The starting design was a 69-residue helical minibinder, set against the chemotaxis phosphatase CheX-like domain-containing protein from Desulfuromonadales. Every structure here was computed, and every verdict on binding came from a prediction, with nothing measured.

Target sequence: MSEKLERDIFSALSTTLENMAFMEVELEAEGAQTYPAEEILVSRLLIHDPIQGELYLGMPKLLLRKIASSVYIMPEEEISDQMVLDMVCELINTVAGLFLNAYLPGDQTYSLGLPEEITDGQEDSPFEMKRWNYQVDNDLFSLVLAGDGFFDS

Starting design: NEDIINLLRRMKRRVERDGSPDEDINAFFIEIIEGLIEALEELPEGGDLEYYRFLTMMTARTIVYILSN

Structure prediction before any mutation:
Amino acid sequence: MSEKLERDIFSALSTTLENMAFMEVELEAEGAQTYPAEEILVSRLLIHDPIQGELYLGMPKLLLRKIASSVYIMPEEEISDQMVLDMVCELINTVAGLFLNAYLPGDQTYSLGLPEEITDGQEDSPFEMKRWNYQVDNDLFSLVLAGDGFFDS
Amino acid sequence: NEDIINLLRRMKRRVERDGSPDEDINAFFIEIIEGLIEALEELPEGGDLEYYRFLTMMTARTIVYILSN
Repeated sequence: MSEKLERDIFSALSTTLENMAFMEVELEAEGAQTYPAEEILVSRLLIHDPIQGELYLGMPKLLLRKIASSVYIMPEEEISDQMVLDMVCELINTVAGLFLNAYLPGDQTYSLGLPEEITDGQEDSPFEMKRWNYQVDNDLFSLVLAGDGFFDS
Repeated sequence: NEDIINLLRRMKRRVERDGSPDEDINAFFIEIIEGLIEALEELPEGGDLEYYRFLTMMTARTIVYILSN
């Protein structure tokens, strides 16, 4: 159960970044570049059905700019702050869909909220949660899944 | 030019690593990607960058479509 969860999360992230930006996702390695909190954007996506929960994607603005540059095939300096925000929201939505399609039984449908930016690092979810750290090249980012139904024993 | 060339290098690596089962299709993508990189490396300042941006976009979309089916 926990091994499948971690695998499906990693696969969803990998597929998303490979298909959108041709970027390889790796597990966190020592020496990965970290960023102060004000340089990190966090998006949240609510999962309504069939398992109630929350997904958070936290990425450096610089990494998001590189991703958006690749997606739109534009110079990084032409990527606006709004495009960076839109990118982290698009990414979490795509990751959530791929993850739930892989994790849920059969052709189980799911219901998601709209992605939204979280500006104060509110991680006070009432749900059991787990954080995973990854990197693209040398840029560290994180994903948090919250939801008691994901972690049933 | 460097952003597009870097993207093209990632596209080539993806095809080499996780390409189609059809080796002729993979070779075709590699040839296209290498040709685009060479053309962009030789493109003078003020050259038709938008043409190569468009070709890169079309190549990328085709690779993702083929690898997803």

The binder laid its first and third helices against two target loops, one bearing Phe22 and the other Ile73. Its Leu7, Met11, Ala60, Ile63 and Val64 gathered around Phe22, while Ile4, Leu7, Arg53, Thr56 and Met57 met Ile73. Arginines along the first helix reached the target's backbone and its acidic Glu18 and Glu24. Each new design was compared with the best so far, the reference, which at first was this one.

We began with L7I/R13E, and the predicted grip on the target loosened sharply. No reliable pose emerged. The binder's Leu7 had touched both Phe22 and Ile73 of the target, and Arg13 had formed a salt bridge with Glu24. Isoleucine branches closer to the backbone, and glutamate would face a like charge, so either mutation could have been responsible.

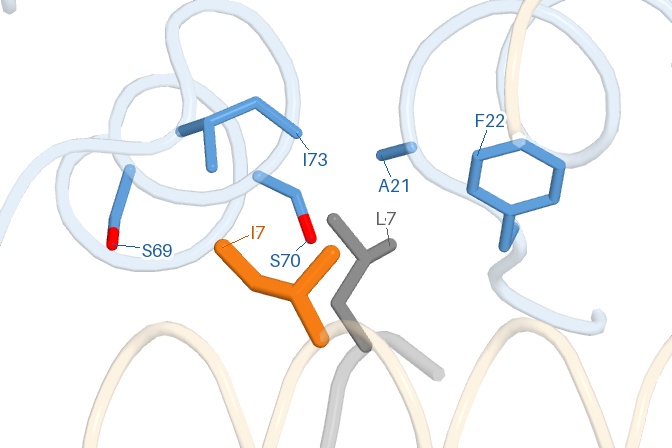
L7I beside the target's Phe22 and Ile73, with the old side chain gray, the new one orange and target residues blue. Here and below, any dashes link polar atoms that lie close in one sampled model; the discussion ignores those that don't recur across predictions.

With L7W/R53L/T56F, the binder's computed affinity fell steeply, and its placement was again uncertain. All three original residues had lain against the target's Ile73, with Arg53 also hydrogen-bonding to its backbone. Leucine cannot make that bond, and two large rings may have crowded the site.

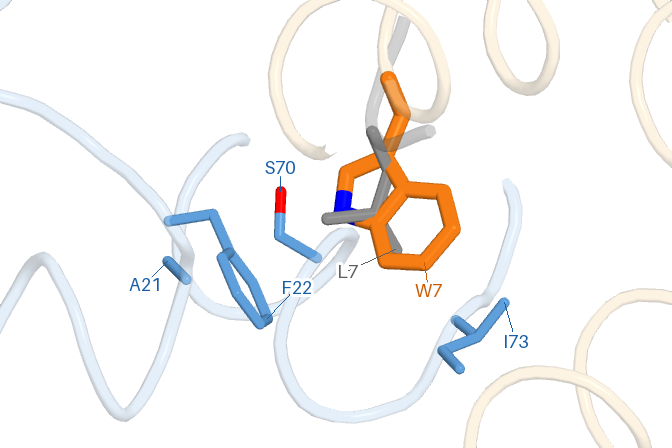
L7W, laid onto the earlier design's pose, near the target's Phe22 and Ile73.

Carrying S68N, the binder was predicted to attach more firmly. Ser68, at the end of the third helix, had only grazed the target's Asn19, whereas asparagine formed a hydrogen bond with it. The longer amide side chain probably supplied the missing reach. This design became the reference.

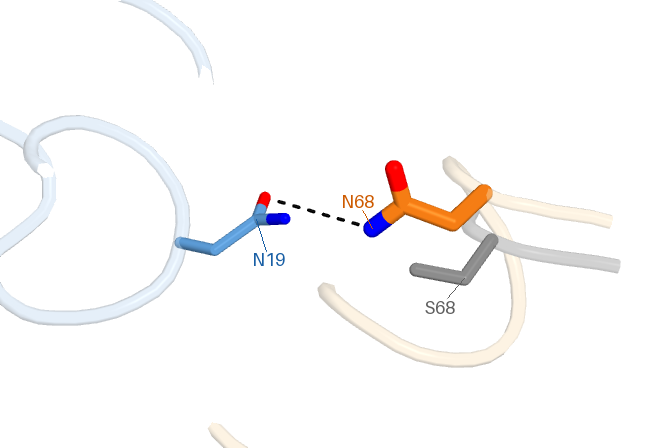
S68N and the target's Asn19.

The modelled grip of the D3S/I32T/A60K variant tightened. The binder's Asp3 had sat near the target's Glu76 and Glu77, and serine removed that like charge while keeping the hydrogen bond to the Glu76 backbone. Lys60 still lay on Phe22, as alanine had, but also bonded to the backbone of Met20 and Ser70, a natural fit between an ammonium group and carbonyl oxygens. Position 32 made no lasting contact before or after. Elsewhere, the binder's Asn1 met Pro75, and Arg14 lost its bond to the Glu18 backbone. No mutation could be credited alone, and all three entered the reference.

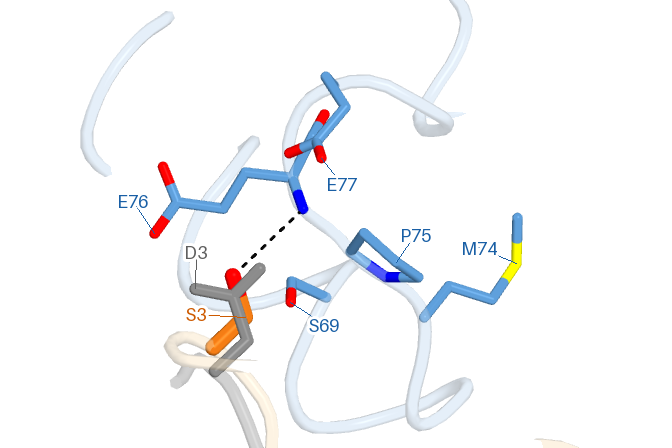
D3S near the target's Pro75, Glu76 and Glu77.

Through I4V/L7A, predicted affinity dropped a long way. Val4 still touched the target's Ile73, but Ala7 met only Ile73, where leucine in the reference rested on Phe22 and Ser70. The binder's Ser3 and Arg10 lost their bonds to the backbone of Glu76 and Ala21, respectively. New polar contacts formed elsewhere, yet the smaller side chains probably left the hydrophobic center underfilled.

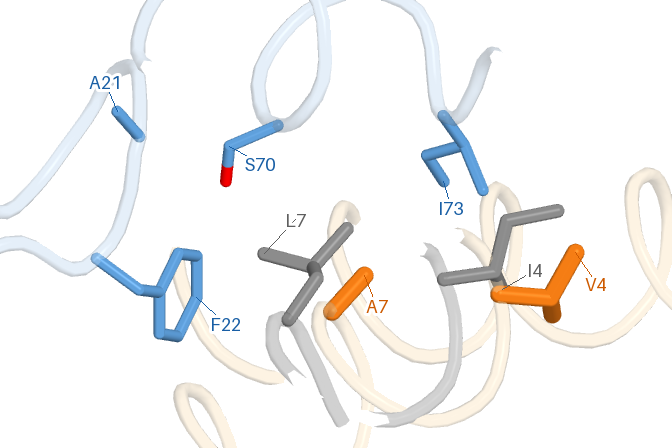
L7A and I4V with the target's Phe22, Ser70 and Ile73.

Bearing R13Y/I63V, the binder was expected to attach less firmly. Tyr13 merely brushed the target's Glu24, as arginine did in the reference, and Val63 kept the contact with Phe22. The binder's Leu67 gained a contact with that ring, while Arg17 stopped resting against Glu24. These small shifts did not clearly explain the decline.

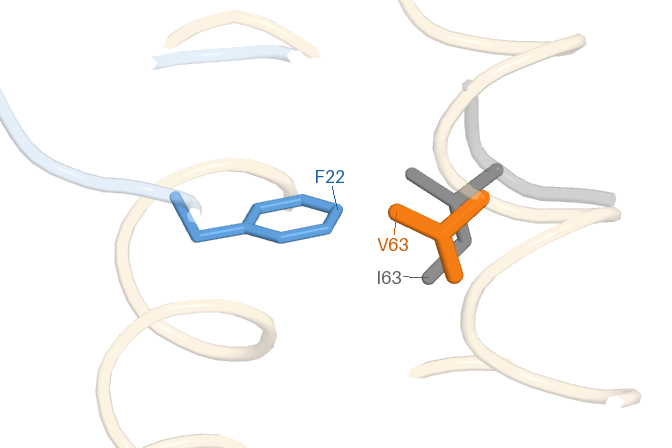
I63V against the target's Phe22.

For L7S/N68L, the computed grip was far looser, with no dependable pose. Serine put a small polar group where the binder's Leu7 had covered the target's Phe22, and leucine at 68 could not hydrogen-bond to Asn19. Each seemed to offer the opposite of the chemistry its neighbor suited.

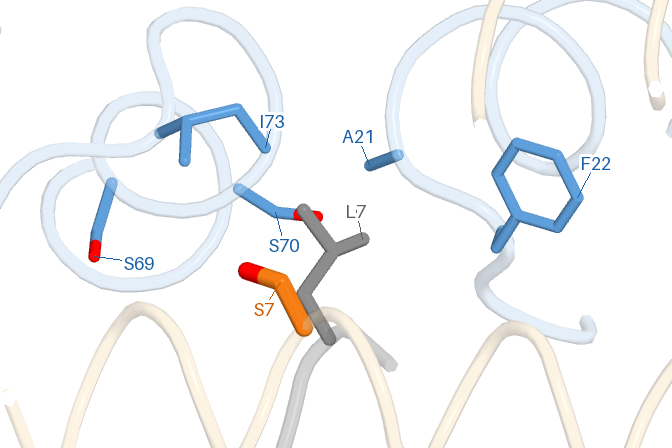
L7S near the target's Phe22, Ser70 and Ile73.

Modified by S3E/L7F/R53H, the binder lost much of its predicted affinity and could not be placed with confidence. Glu3 brought negative charge back near the target's Glu76, and Phe7 added bulk beside Phe22. Histidine was perhaps too short to replace the bonds from the binder's Arg53 to the backbone of Tyr72 and Ile73.

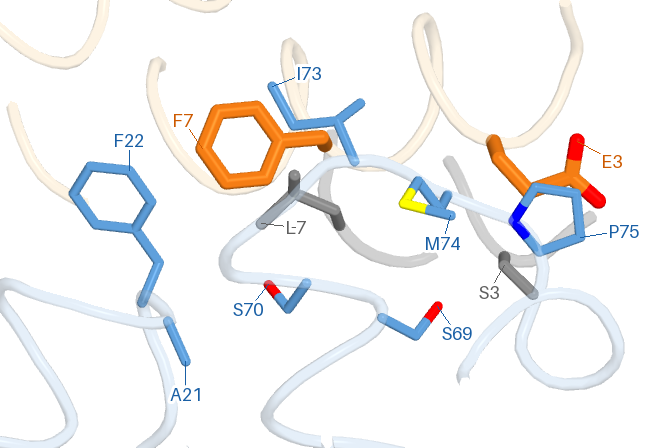
L7F and S3E with the target's Phe22, Ile73 and Pro75.

With R10E/R14Q, modelled attachment was much weaker, and no convincing complex formed. The binder's Arg10 had hydrogen-bonded to Ser70 and the backbone of Ala21 and Phe22, while lying along Phe22 and Met23. Glutamate cannot donate such bonds. Neutral Gln14 also gave up arginine's salt bridge to the target's Glu18.

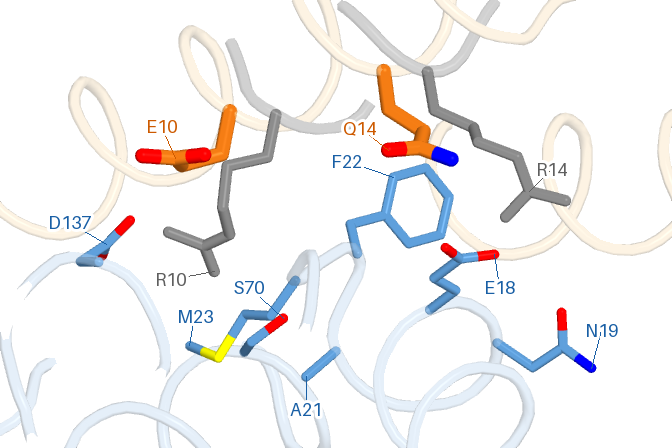
R10E and R14Q among the target's Glu18, Ala21, Phe22, Met23 and Ser70.

The predicted grip of the I4L variant slackened greatly. The binder's Ile4 had nestled against the target's Ile73, but leucine hardly reached it. The contact between Asn1 and Pro75 disappeared too, as did the bond from Arg53 to the Tyr72 backbone. These isomers are the same size and similarly hydrophobic, so this lone mutation suggested that shape mattered here.

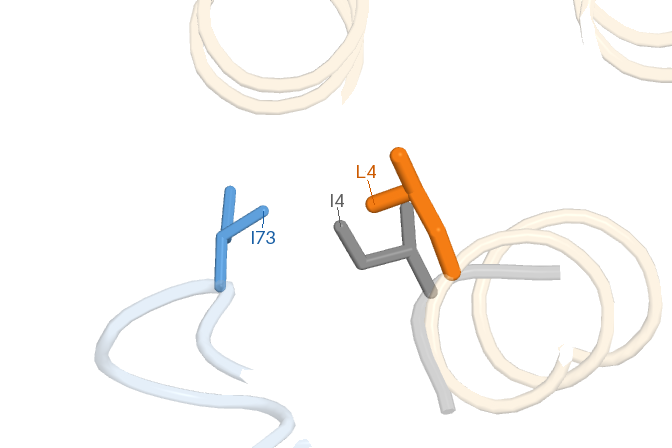
I4L beside the target's Ile73.

With N6D/T56V, computed affinity rose. Position 6 had no persistent contact with the target in either form. Val56 lay on the target's Ile73 just as threonine had, but with a methyl in place of a hydroxyl, which plausibly suited that hydrophobic neighbor better. The binder's Asn1 lost touch with Pro75. The two mutations were never separated, and both passed into the reference.

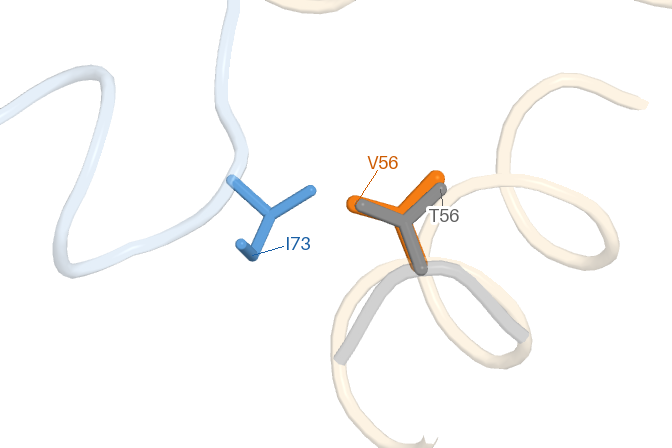
T56V beside the target's Ile73.

Carrying L7F/K60R, the binder was predicted to hold on far less firmly. Phe7 added the target's Ala21 and Ile73 to leucine's partners, and Arg60 kept lysine's contacts while also engaging Val71. However, the binder's Arg10 lost its bond to the Phe22 backbone. The larger side chains may have disturbed the fit around that loop, so touching more of the target was no guarantee of a better prediction.

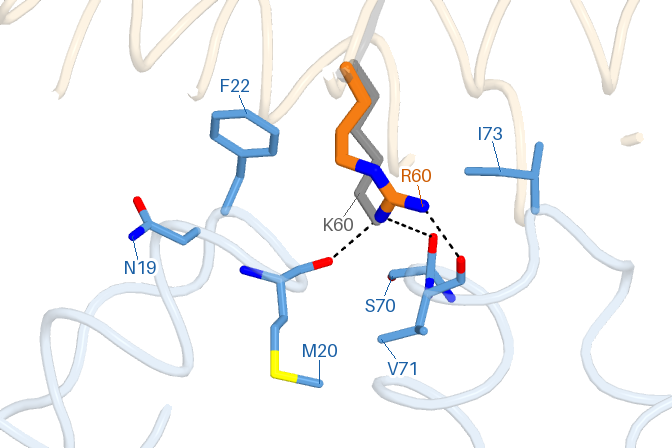
K60R among the target's Met20, Phe22, Ser70 and Val71.

The modelled grip of the R53K variant stayed about the same. Lysine still lay against the target's Ile73, though it lacked arginine's hydrogen bond to that residue's backbone. The bond therefore seemed dispensable, at least when a long, positively charged side chain remained. The reference kept Arg53.

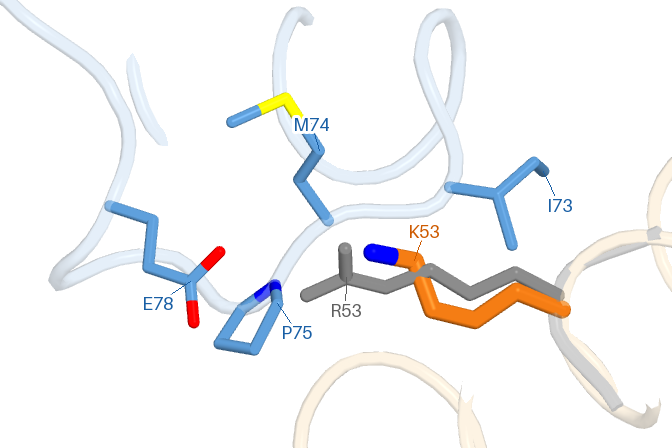
R53K near the target's Ile73, Pro75 and Glu78.

Through R53V/V56L/N68H, expected affinity fell heavily. Val53 and Leu56 both stayed on the target's Ile73, though position 53 lost its backbone bond and its charge. His68 kept the hydrogen bond to Asn19 and also leaned against it. The binder's Ser3 and Ile4 picked up contacts with Glu76 and Pro75, while Lys60 lost its bond to the Ser70 backbone. The binder may have shifted, but the contacts singled out no cause.

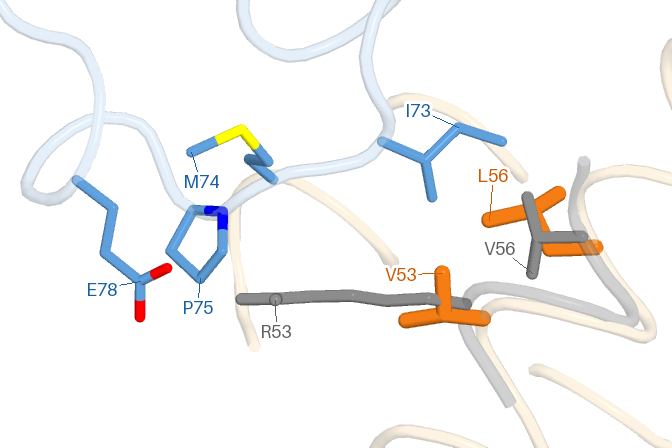
R53V and V56L with the target's Ile73 and Pro75.

Bearing R10K/N68G, the binder attached much less firmly in the prediction. Lys10 still lay along the target's Phe22 and Met23 and formed a salt bridge with Asp137, but arginine's hydrogen bonds to Ala21, Phe22 and Ser70 were gone. Gly68 scarcely touched Asn19. New polar contacts from the binder's Arg13 and Lys60 did not compensate. Charge alone seemed a poor substitute for arginine's forked hydrogen-bonding group, although the glycine may have shared the blame.

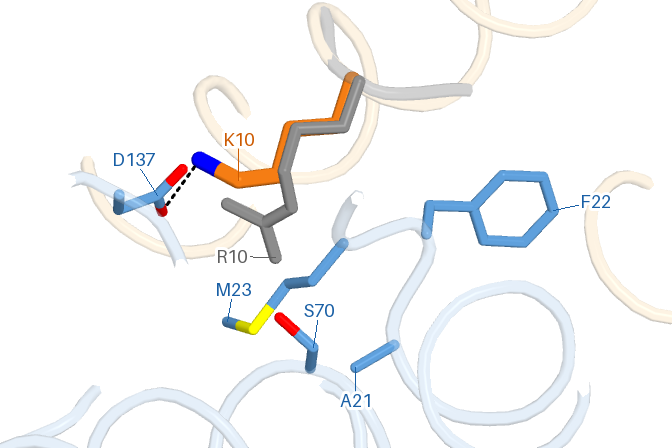
R10K with the target's Ala21, Phe22, Met23, Ser70 and Asp137.

The computed grip of the I4Y/R10Y variant loosened drastically, leaving no trustworthy pose. One tyrosine replaced the compact isoleucine on the target's Ile73, and the other replaced the arginine that bonded to the Phe22 loop. A rigid ring with a single hydroxyl probably could not imitate either.

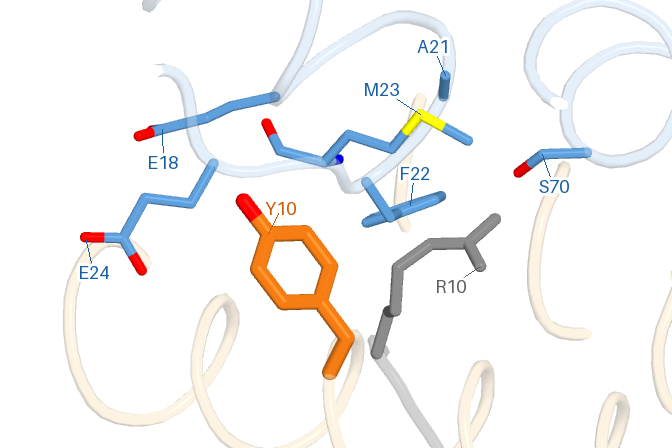
R10Y near the target's Ala21, Phe22, Met23 and Ser70.

With I4A/L7E/R10L, predicted affinity plunged, and the binder found no settled position. Alanine shortened the side chain facing the target's Ile73, glutamate put a charge beside Phe22, and leucine removed the hydrogen-bond donors at position 10. Any of these could have undone the first helix's fit.

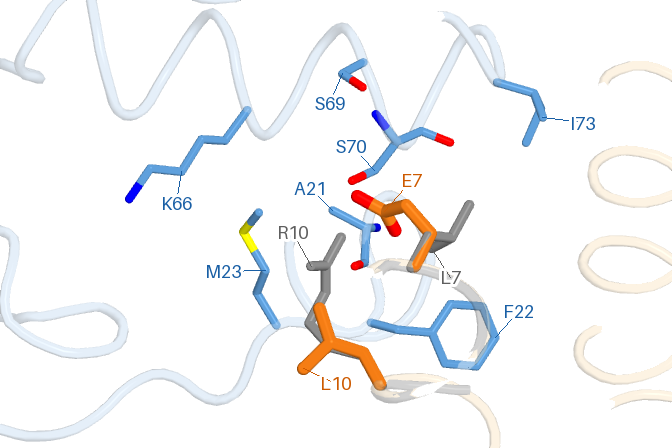
L7E and R10L, laid onto the earlier design's pose, near the target's Phe22, Met23 and Ser70.

Carrying S3I/R53I, the binder was expected to attach far more weakly. Ile3 rested on the target's Pro75 but gave up serine's hydrogen bond to the Glu76 backbone. Ile53 kept the contact with Ile73, without arginine's bond or charge. The binder's Leu7 moved from Ser70 to Ile73, and Arg13 and Arg14 gained contacts with Glu24 and Glu18. This edge of the site seemed to prefer polar partners.

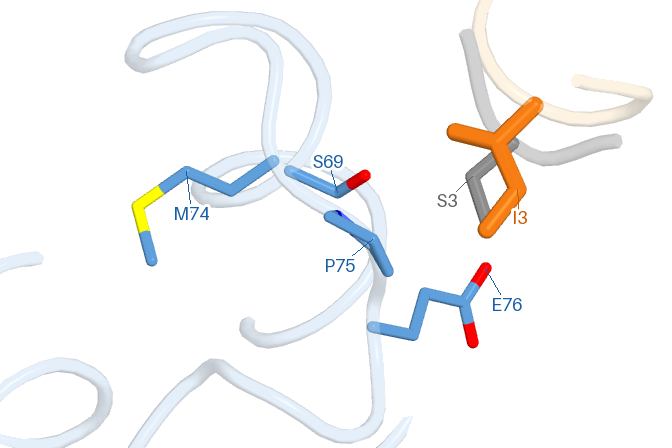
S3I near the target's Pro75 and Glu76.

The best design overall was thus the one that emerged from N6D/T56V, carrying D3S/N6D/I32T/T56V/A60K/S68N relative to the start. Its predicted binding was far better than the starting design's, and its interface was modelled with confidence.

Final design: NESIIDLLRRMKRRVERDGSPDEDINAFFIETIEGLIEALEELPEGGDLEYYRFLVMMTKRTIVYILNN

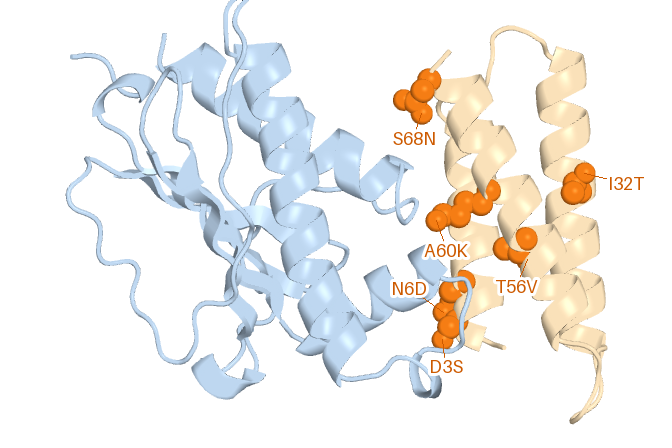
The whole final complex, with the target pale blue, the binder pale orange and side chains that differ from the start as orange spheres.

So what did this target want? The predictions favored a closely fitted hydrophobic center over its Phe22 and Ile73, built from the binder's Ile4, Leu7, Met11, Val56, Met57, Ile63 and Val64. Even leucine was a poor substitute for Ile4. Every design that replaced Leu7 fared much worse, although each carried other mutations too.

Around that center, they favored hydrogen-bond donors with the right reach: Arg10 and Lys60 for the target's loop backbone and Ser70, and Asn68 for its Asn19. Arg14 and Arg17 matched the acidic Glu18 and Glu24, position 53 accepted arginine or lysine, and small, neutral serine suited position 3 beside Glu76. Of the mutations kept, only S68N was tested alone.

The changes to avoid, on these predictions, were resizing or reshaping positions 4 and 7, replacing Arg10, placing acids near the target's glutamates, and trading the rim's hydrogen bonds for hydrophobic contact.